# Interface substitutions in a minibinder against yeast PET54

The binder covered a surface of Saccharomyces cerevisiae PET54 where β-strands and neighbouring loops present aromatic and aliphatic side chains, bordered by charged ones. All structures and binding changes described here were predicted by computation, not observed in experiments.

Target sequence: MKASSKAIKLVLDHLKSTGRVLGSVESGNSATISEKTASVNKQQQLQEKKPSVLQYRSYNPYLVKEDFLSILPENLYKKRGQFTNELDFQLMKVRDPKYFQFKDQYYLFFNDYNSLTEYIKLTKHSRINKIRVKMTPLAQPLPTLLTKLQRYSKNLYNAFRSSEQYFEGLNEKVDVSGEFTTNQLRSILDSVEEIENKSVLVWNIPTKLRSHDILNYFWFYNIRSSFKIYWDDEMKRNLRFISFENSHDAYRFKRNYHGLLAKELLTLSEKGDAADYSLEMDDSKILIEHLSE

Starting binder, 102 residues in three helices: SDEVRYLLERAYFLLFYAQWLIRFAEYLADQGDYETAIELFNEALEILEKALDLLDQARKKAEELGDPSLAEKIRDLMKEAREKLEEAEELIQRAEQMLKEK

In silico complex, binder last:
Amino acid sequence: MKASSKAIKLVLDHLKSTGRVLGSVESGNSATISEKTASVNKQQQLQEKKPSVLQYRSYNPYLVKEDFLSILPENLYKKRGQFTNELDFQLMKVRDPKYFQFKDQYYLFFNDYNSLTEYIKLTKHSRINKIRVKMTPLAQPLPTLLTKLQRYSKNLYNAFRSSEQYFEGLNEKVDVSGEFTTNQLRSILDSVEEIENKSVLVWNIPTKLRSHDILNYFWFYNIRSSFKIYWDDEMKRNLRFISFENSHDAYRFKRNYHGLLAKELLTLSEKGDAADYSLEMDDSKILIEHLSE
Amino acid sequence: SDEVRYLLERAYFLLFYAQWLIRFAEYLADQGDYETAIELFNEALEILEKALDLLDQARKKAEELGDPSLAEKIRDLMKEAREKLEEAEELIQRAEQMLKEK
């Protein structure tokens, strides 16, 4: 069963290489006013500076920080009991900037390159879920990484605020200020983590439920915004972004509704005529992904 | 053109959904919930079949527009999607076997 995920990755990698879904969002037509000699020297300096980031490719979207800590030598892991500054890293699940879908990879952000090198050395022969780990330093220069993460962060922030800001912002150029620093990177990661902790992606909430219906039905969850990112009327499938005022409600929402049949949600929406909704029966399951998970 | 882009964007969305279904179904099978895993694998098959249909339509339109490079890329994607569909069918059979042994 574990080897069975290989073909899914191949389809997505090839579809991604066409650039059709990500191209409009990743269009790097941000116009910088200055291409002066000083800008060239600054860009050359940053292009030579490698970020202290490890890439781990995996089809498993359920890995957490503890999965990456537990593969350290047992004496180091047990002795520290808590994460130490020397091996402290920030874990990020890599997602596309338009649909926020998992891209089969994780980034581990270290404080410095020595820590990154030590982690590789200590985990060289380790396994996660019986799969041999292959941790690869990210080859992208820091400016390229910052631009990609800033595009993701902006789209996520816009979605967190409203559907209007999300859709208006999809094709807007990302204004990365003239400094490409590790502090910028940390700031982006902190902003992303805060929003992801309060956000879920939901497949297959019945299309007839509008944002106001969602807010009214789920009033108990302190929903901040809710809107469809994409929908297919023929297949009756959709993806909805829902953000909450706090992370507890986001986790509670997933716990209570993940796996529920979509038609059962229509039945629970008592204001509608249940007979009318049952005639349009949707056997799809409501599937919920918490962005921090 | 716009029609080919539309078909590819729909297919891309459905391929993401199918992949999500398969990943979750594999997780459930690893936890021993073979019955639910089989349900999700079967839905993924249905979604993959539709995605293949959309890709085939996009391929034909690309050929009509005289873009054989794009048509060939779409054909390669369709071949890989068909291989994935066959693998999902094998996953179903293995999950059914595990359910019987339970």

Helix 1 made most of the starting contacts, with its F13, Y17 and W20 gathered around target W203. Helix 2 added salt bridges, and helix 3 lay against the target's N-terminal segment.

## 1. Y12R

Binder Y12, in helix 1, rested on target L15 and Y99. Next to the starting design, the Y12R variant was predicted to bind better, and it was carried forward.

The binder shifted, and its R12 formed a salt bridge with target D96 while its E9 hydrogen-bonded to target Y99. Charge pairing may have outweighed the lost aromatic packing.

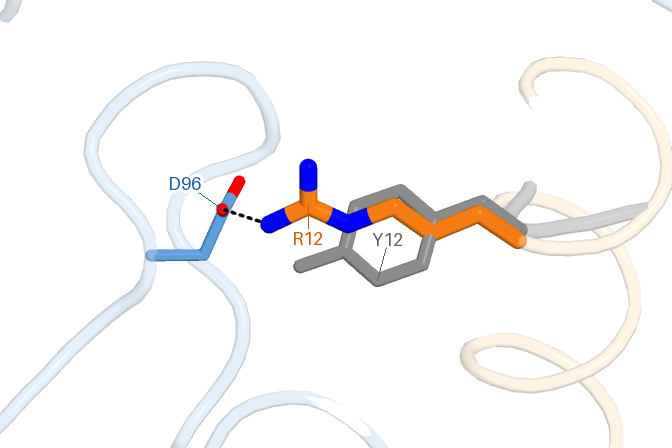
Y12R beside target D96, with the old binder laid onto the new pose, the old side chain gray, the new one orange and the target residue blue. Here and below, any dashes link polar atoms that lie close in one sampled model; the text follows the consensus of the predictions, so the two can differ.

## 2. W20Y

Binder W20, in helix 1, touched target W203, H258, L287 and I288 and hydrogen-bonded to E289. The W20Y variant was modelled as a stronger binder than the best design so far and replaced it.

Tyrosine still packed against target W203, L287 and E289, but hydrogen-bonded to the I288 backbone. Binder Q19 also regained a hydrogen bond to target D104. Either bond could have helped.

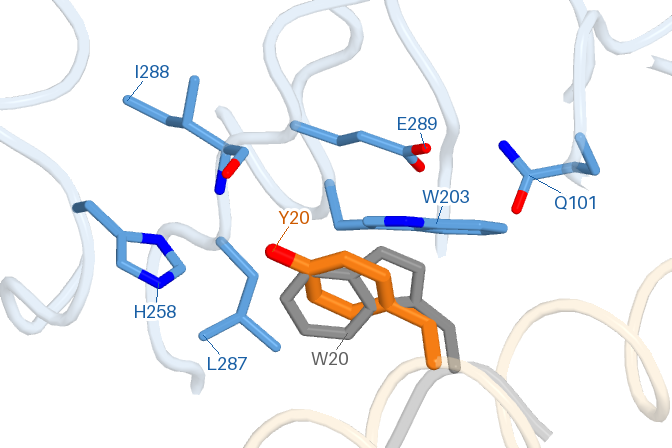
W20Y among target W203, H258, L287, I288 and E289.

## 3. F16M/Y20W/D53K

In helix 1, binder F16 lay against target D96, Y99 and Q101, and binder Y20 bonded to the target backbone at I288. Binder D53, in helix 2, had no steady contact. Incorporating F16M/Y20W/D53K boosted predicted affinity, and all three were kept.

Binder M16 packed against target Y99 and Q101, and the restored tryptophan again bonded to target E289. Binder R12 lost its salt bridge. Flexible methionine may fit this loop better than a rigid ring, although its effect was not isolated.

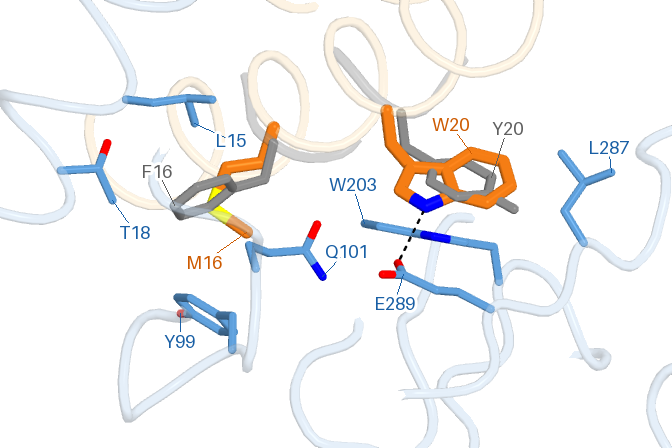
Y20W and F16M with target Y99, Q101, W203, L287 and E289.

## 4. K53D/E87Q

Neither binder K53 in helix 2 nor E87 in helix 3 held a steady contact. Compared with the best design so far, the K53D/E87Q variant was predicted to bind better, and it took over.

The new side chains did not engage the target either, so their contacts do not explain the gain. In the shifted pose, binder F13 reached target D232, and binder K50 paired with target E234.

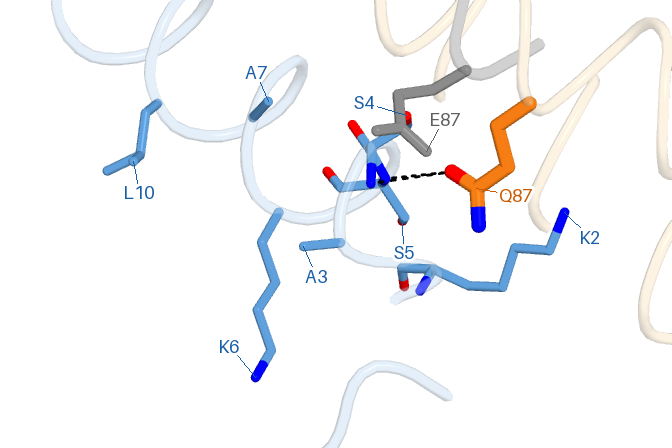
E87Q near target residues K2 to A7 and L10.

## 5. M16F/I47V/Q87E

Binder M16 sat on target Y99 and Q101, binder I47 in helix 2 grazed target M235 and R237, and binder Q87 had no steady partner. The M16F/I47V/Q87E variant was a far weaker predicted binder than the best design so far and was dropped.

Phenylalanine added contact with target D96, while valine grazed only target M235. Binder E9 and R12 gained salt bridges to target K98 and D96, respectively. The ring may have displaced helix 1 unfavorably, though the shorter valine could also have contributed.

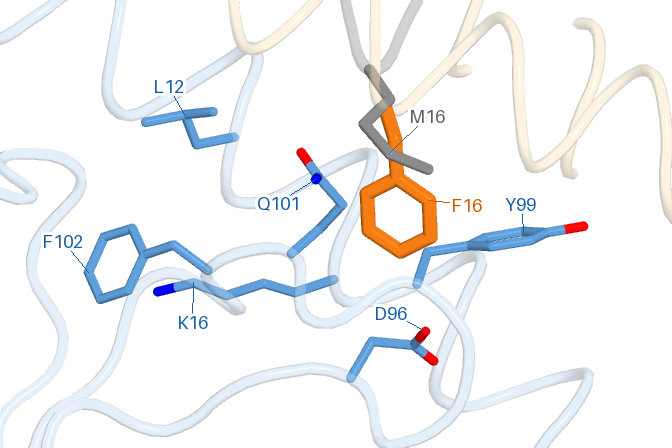
M16F beside target D96, Y99, Q101 and F102.

## 6. M16F/Q87L/M98K

Binder M16 contacted target Y99 and Q101, while binder Q87 and M98, in helix 3, lacked lasting contacts. Incorporating M16F/Q87L/M98K sharply reduced computed affinity, and none was kept.

Leucine packed against target A3, A7 and I8, but phenylalanine retained only target Q101. Binder F13 lost target D232 and R237, and binder W20 lost its hydrogen bond. Peripheral packing apparently could not offset a disturbed centre.

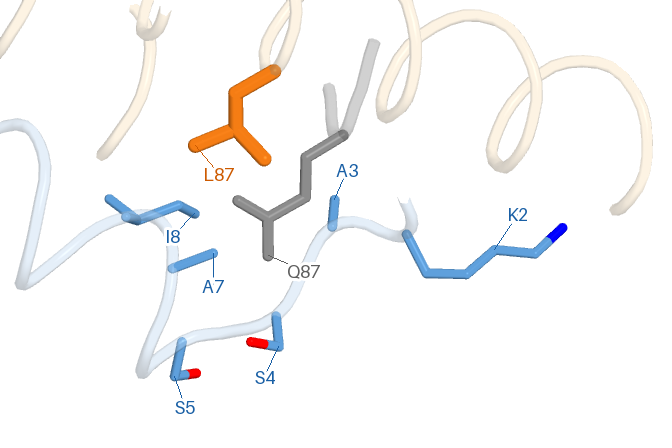
Q87L with the target's N-terminal segment, including A3, A7 and I8.

## 7. L14I/Q87E

Binder L14, in helix 1, leaned on target M235, and binder Q87 had no stable contact. Next to the best design so far, the L14I/Q87E variant was predicted to bind worse and was set aside.

Isoleucine still reached target M235, and glutamate found no partner. The pose shifted, breaking the salt bridge between binder K50 and target E234. A β-branched residue, generally less suited to helices than leucine, may have been responsible.

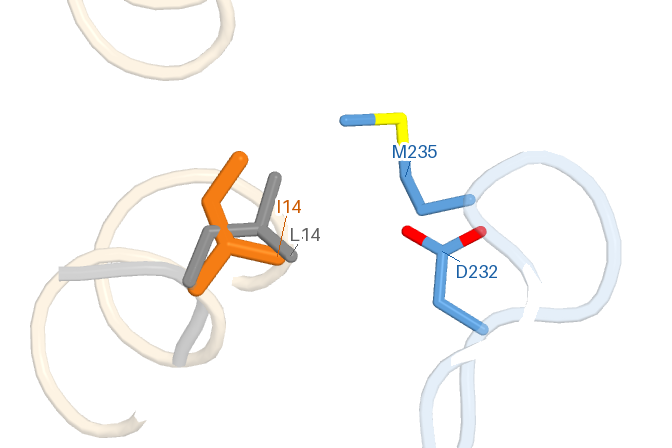
L14I beside target D232 and M235.

## 8. I47L/Q87E

Binder I47 brushed target M235 and R237, while binder Q87 was unengaged. The I47L/Q87E variant was about level with the best design so far in predicted binding and was not adopted.

Leucine made the same light contacts, suggesting room for a similarly sized aliphatic residue. Binder E87 touched target A3 and S4 without evident benefit.

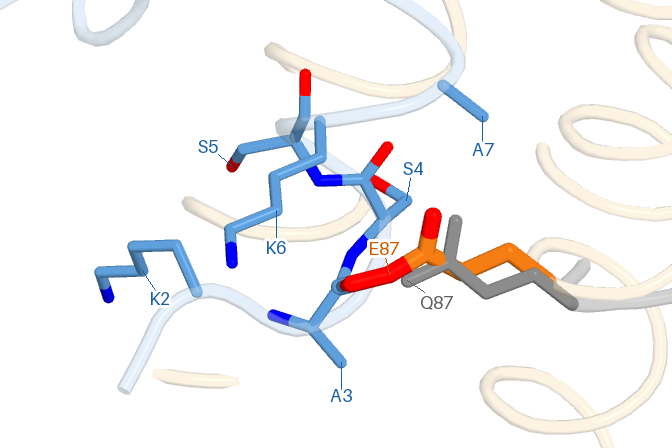
Q87E near target residues K2 to A7.

## 9. E9D/Q87E

Binder E9, in helix 1, only skimmed target Y230, and binder Q87 lacked a steady partner. Incorporating E9D/Q87E slightly raised predicted affinity, and both were carried forward.

Aspartate packed against target Y230, while binder E87 made no steady contact. New hydrogen bonds joined the backbone of binder R10 to target Y230, and binder R23 to the backbone of target Y59. The shorter acid may have let helix 1 settle a little better.

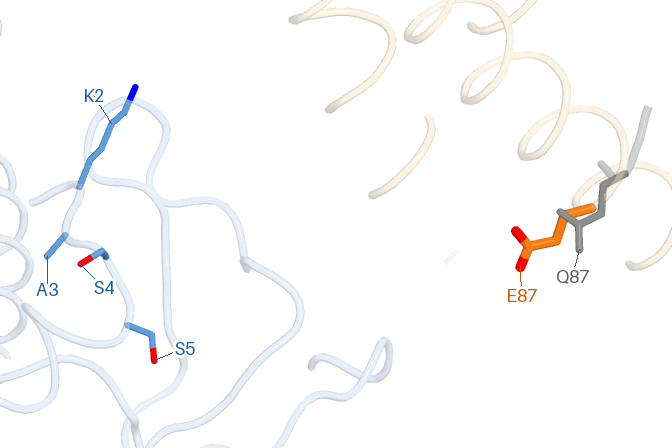
Q87E near target K2, A3, S4 and S5.

## 10. D9E/R12K

Binder D9 rested on target Y230, and binder R12 by now had no steady contact. The D9E/R12K variant was predicted to bind about as well as the best design so far, which stayed in place.

Glutamate only grazed target Y230, lysine found no partner, and binder R23 lost its bond to target Y59. The lost contacts therefore seemed to be minor contributors.

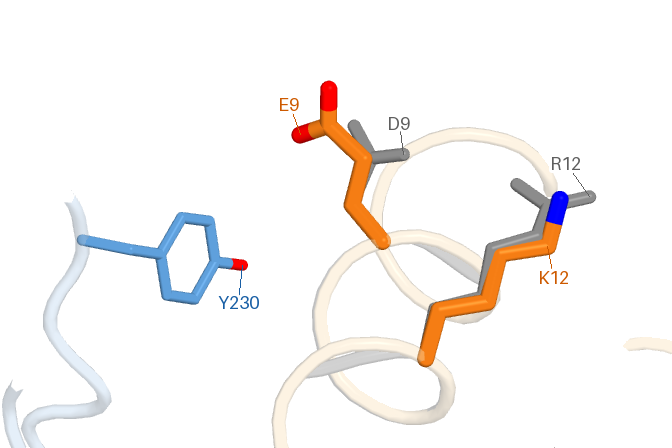
D9E and R12K with target Y230, the old binder laid onto the new pose.

## 11. D9E/T36D

Binder D9 touched target Y230, whereas binder T36, early in helix 2, had no lasting contact. The D9E/T36D variant was modelled as a far weaker binder than the best design so far and was discarded.

Glutamate still packed against target Y230, aspartate remained unpaired, and binder E39 gained a salt bridge to target K285. These contacts do not explain the loss. Because D9E was tolerated in variant 10, T36D is the likelier cause.

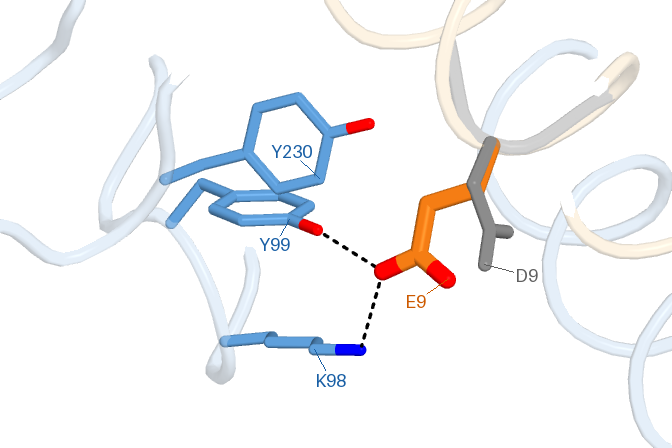
D9E with target K98, Y99 and Y230, the old binder laid onto the new pose.

## 12. F13L/Y17T/L40W

Binder F13 nestled among target W203, Y230, D232, R237, N238 and L239. Binder Y17 touched target W203 and R237 and hydrogen-bonded to N204, while binder L40, in helix 2, grazed target L287. Incorporating F13L/Y17T/L40W slightly lowered predicted affinity, and the variant was not kept.

The binder adopted a different pose. Leucine met target Y99, Q101, W203 and Y230, threonine bonded to target D96, and tryptophan lay on target T147, K148 and R151. The small penalty may reflect this alternative docking, so it does not show that the two aromatics were dispensable in the original pose.

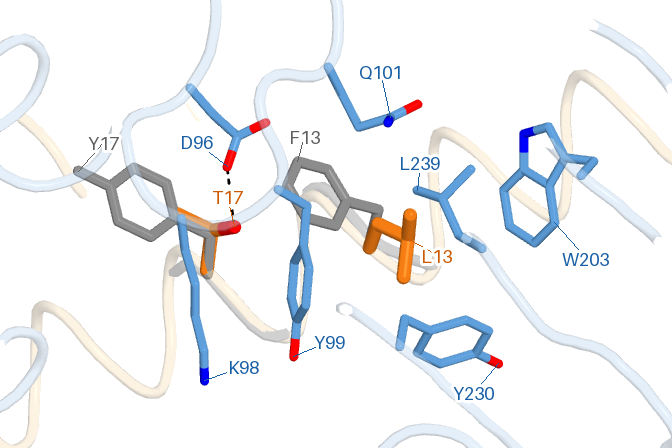
F13L and Y17T with target D96, Y99, W203 and Y230, the old binder laid onto the new pose.

## 13. Y6E/D9E/M16F

In binder helix 1, Y6 had no steady contact, D9 touched target Y230, and M16 lay on target Y99 and Q101. Against the best design so far, the Y6E/D9E/M16F variant was predicted to bind far worse and was dropped.

Binder E6 stayed unpaired, while E9 turned to target K98 and Y99, and phenylalanine added target D96. Both hydrogen bonds gained in variant 9 disappeared. As in variants 5 and 6, M16F accompanied a large loss, which implicates the ring without isolating it.

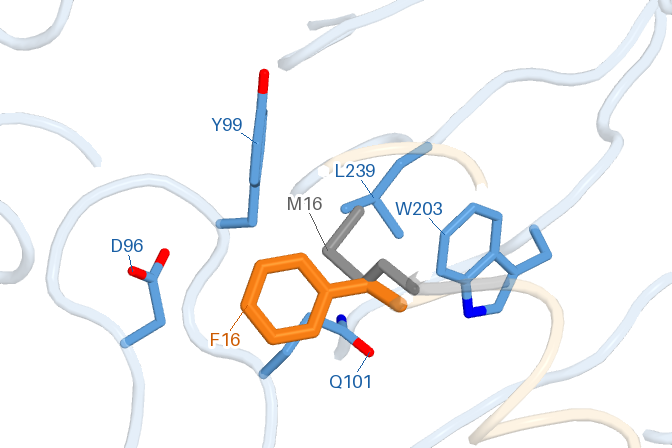
M16F among target D96, Y99, Q101, W203 and L239.

## 14. D9E/I47Y

Binder D9 lay against target Y230, and binder I47 lightly touched target M235 and R237. The D9E/I47Y variant was a far weaker predicted binder than the best design so far and was not retained.

The binder could not be placed reliably, leaving no contacts to interpret. Since D9E and I47L had each appeared in a tolerated variant, tyrosine was plausibly too bulky at position 47.

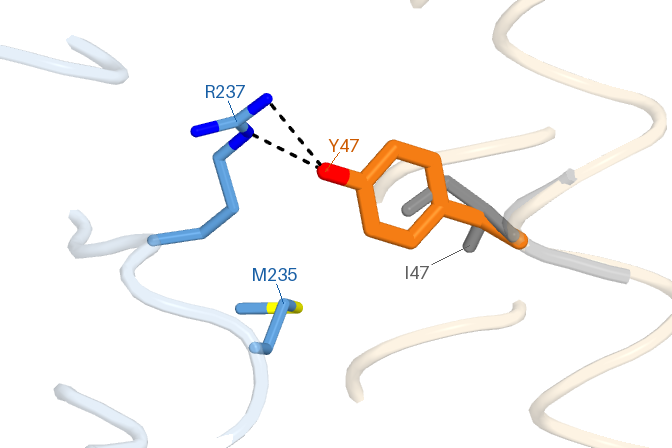
I47Y near target M235 and R237, with the old binder laid onto the new pose.

## The best design

Variant 9 was the best overall, differing from the start by E9D/Y12R/F16M. It was predicted to bind far better than the starting design, with a confidently modelled interface.

Final sequence: SDEVRYLLDRARFLLMYAQWLIRFAEYLADQGDYETAIELFNEALEILEKALDLLDQARKKAEELGDPSLAEKIRDLMKEAREKLEEAEELIQRAEQMLKEK

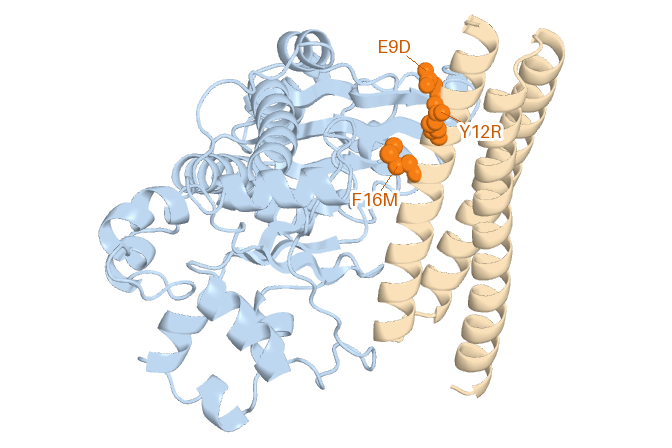
The final complex, with the target pale blue, the binder pale orange and the E9D, Y12R and F16M side chains as orange spheres.

## What PET54 wants from a binder

The predictions favored a helix that surrounds target W203 with aromatics: phenylalanine at binder position 13 for broad packing, tyrosine at 17 to bond with target N204, and a hydrogen-bonding ring at 20. The best design had tryptophan there, although tyrosine did better in the only direct comparison.

Beside this core, they favored leucine at binder position 14 against target M235, and methionine at 16 against target Y99 and Q101. Arginine was preferred to tyrosine at binder position 12, with lysine apparently tolerated, and aspartate at 9 offered at most a slight edge. Complementary charges lined the rim: binder R10 with target D232 and E234, binder R23 with target D104, binder E43 with target R237, and binder K50 with target E234.

The predictions argued against phenylalanine at binder position 16, isoleucine at 14, aspartate at 36 and tyrosine at 47, though each was introduced alongside other substitutions. Extra peripheral contacts were a poor guide, since several variants gained salt bridges while losing much predicted affinity.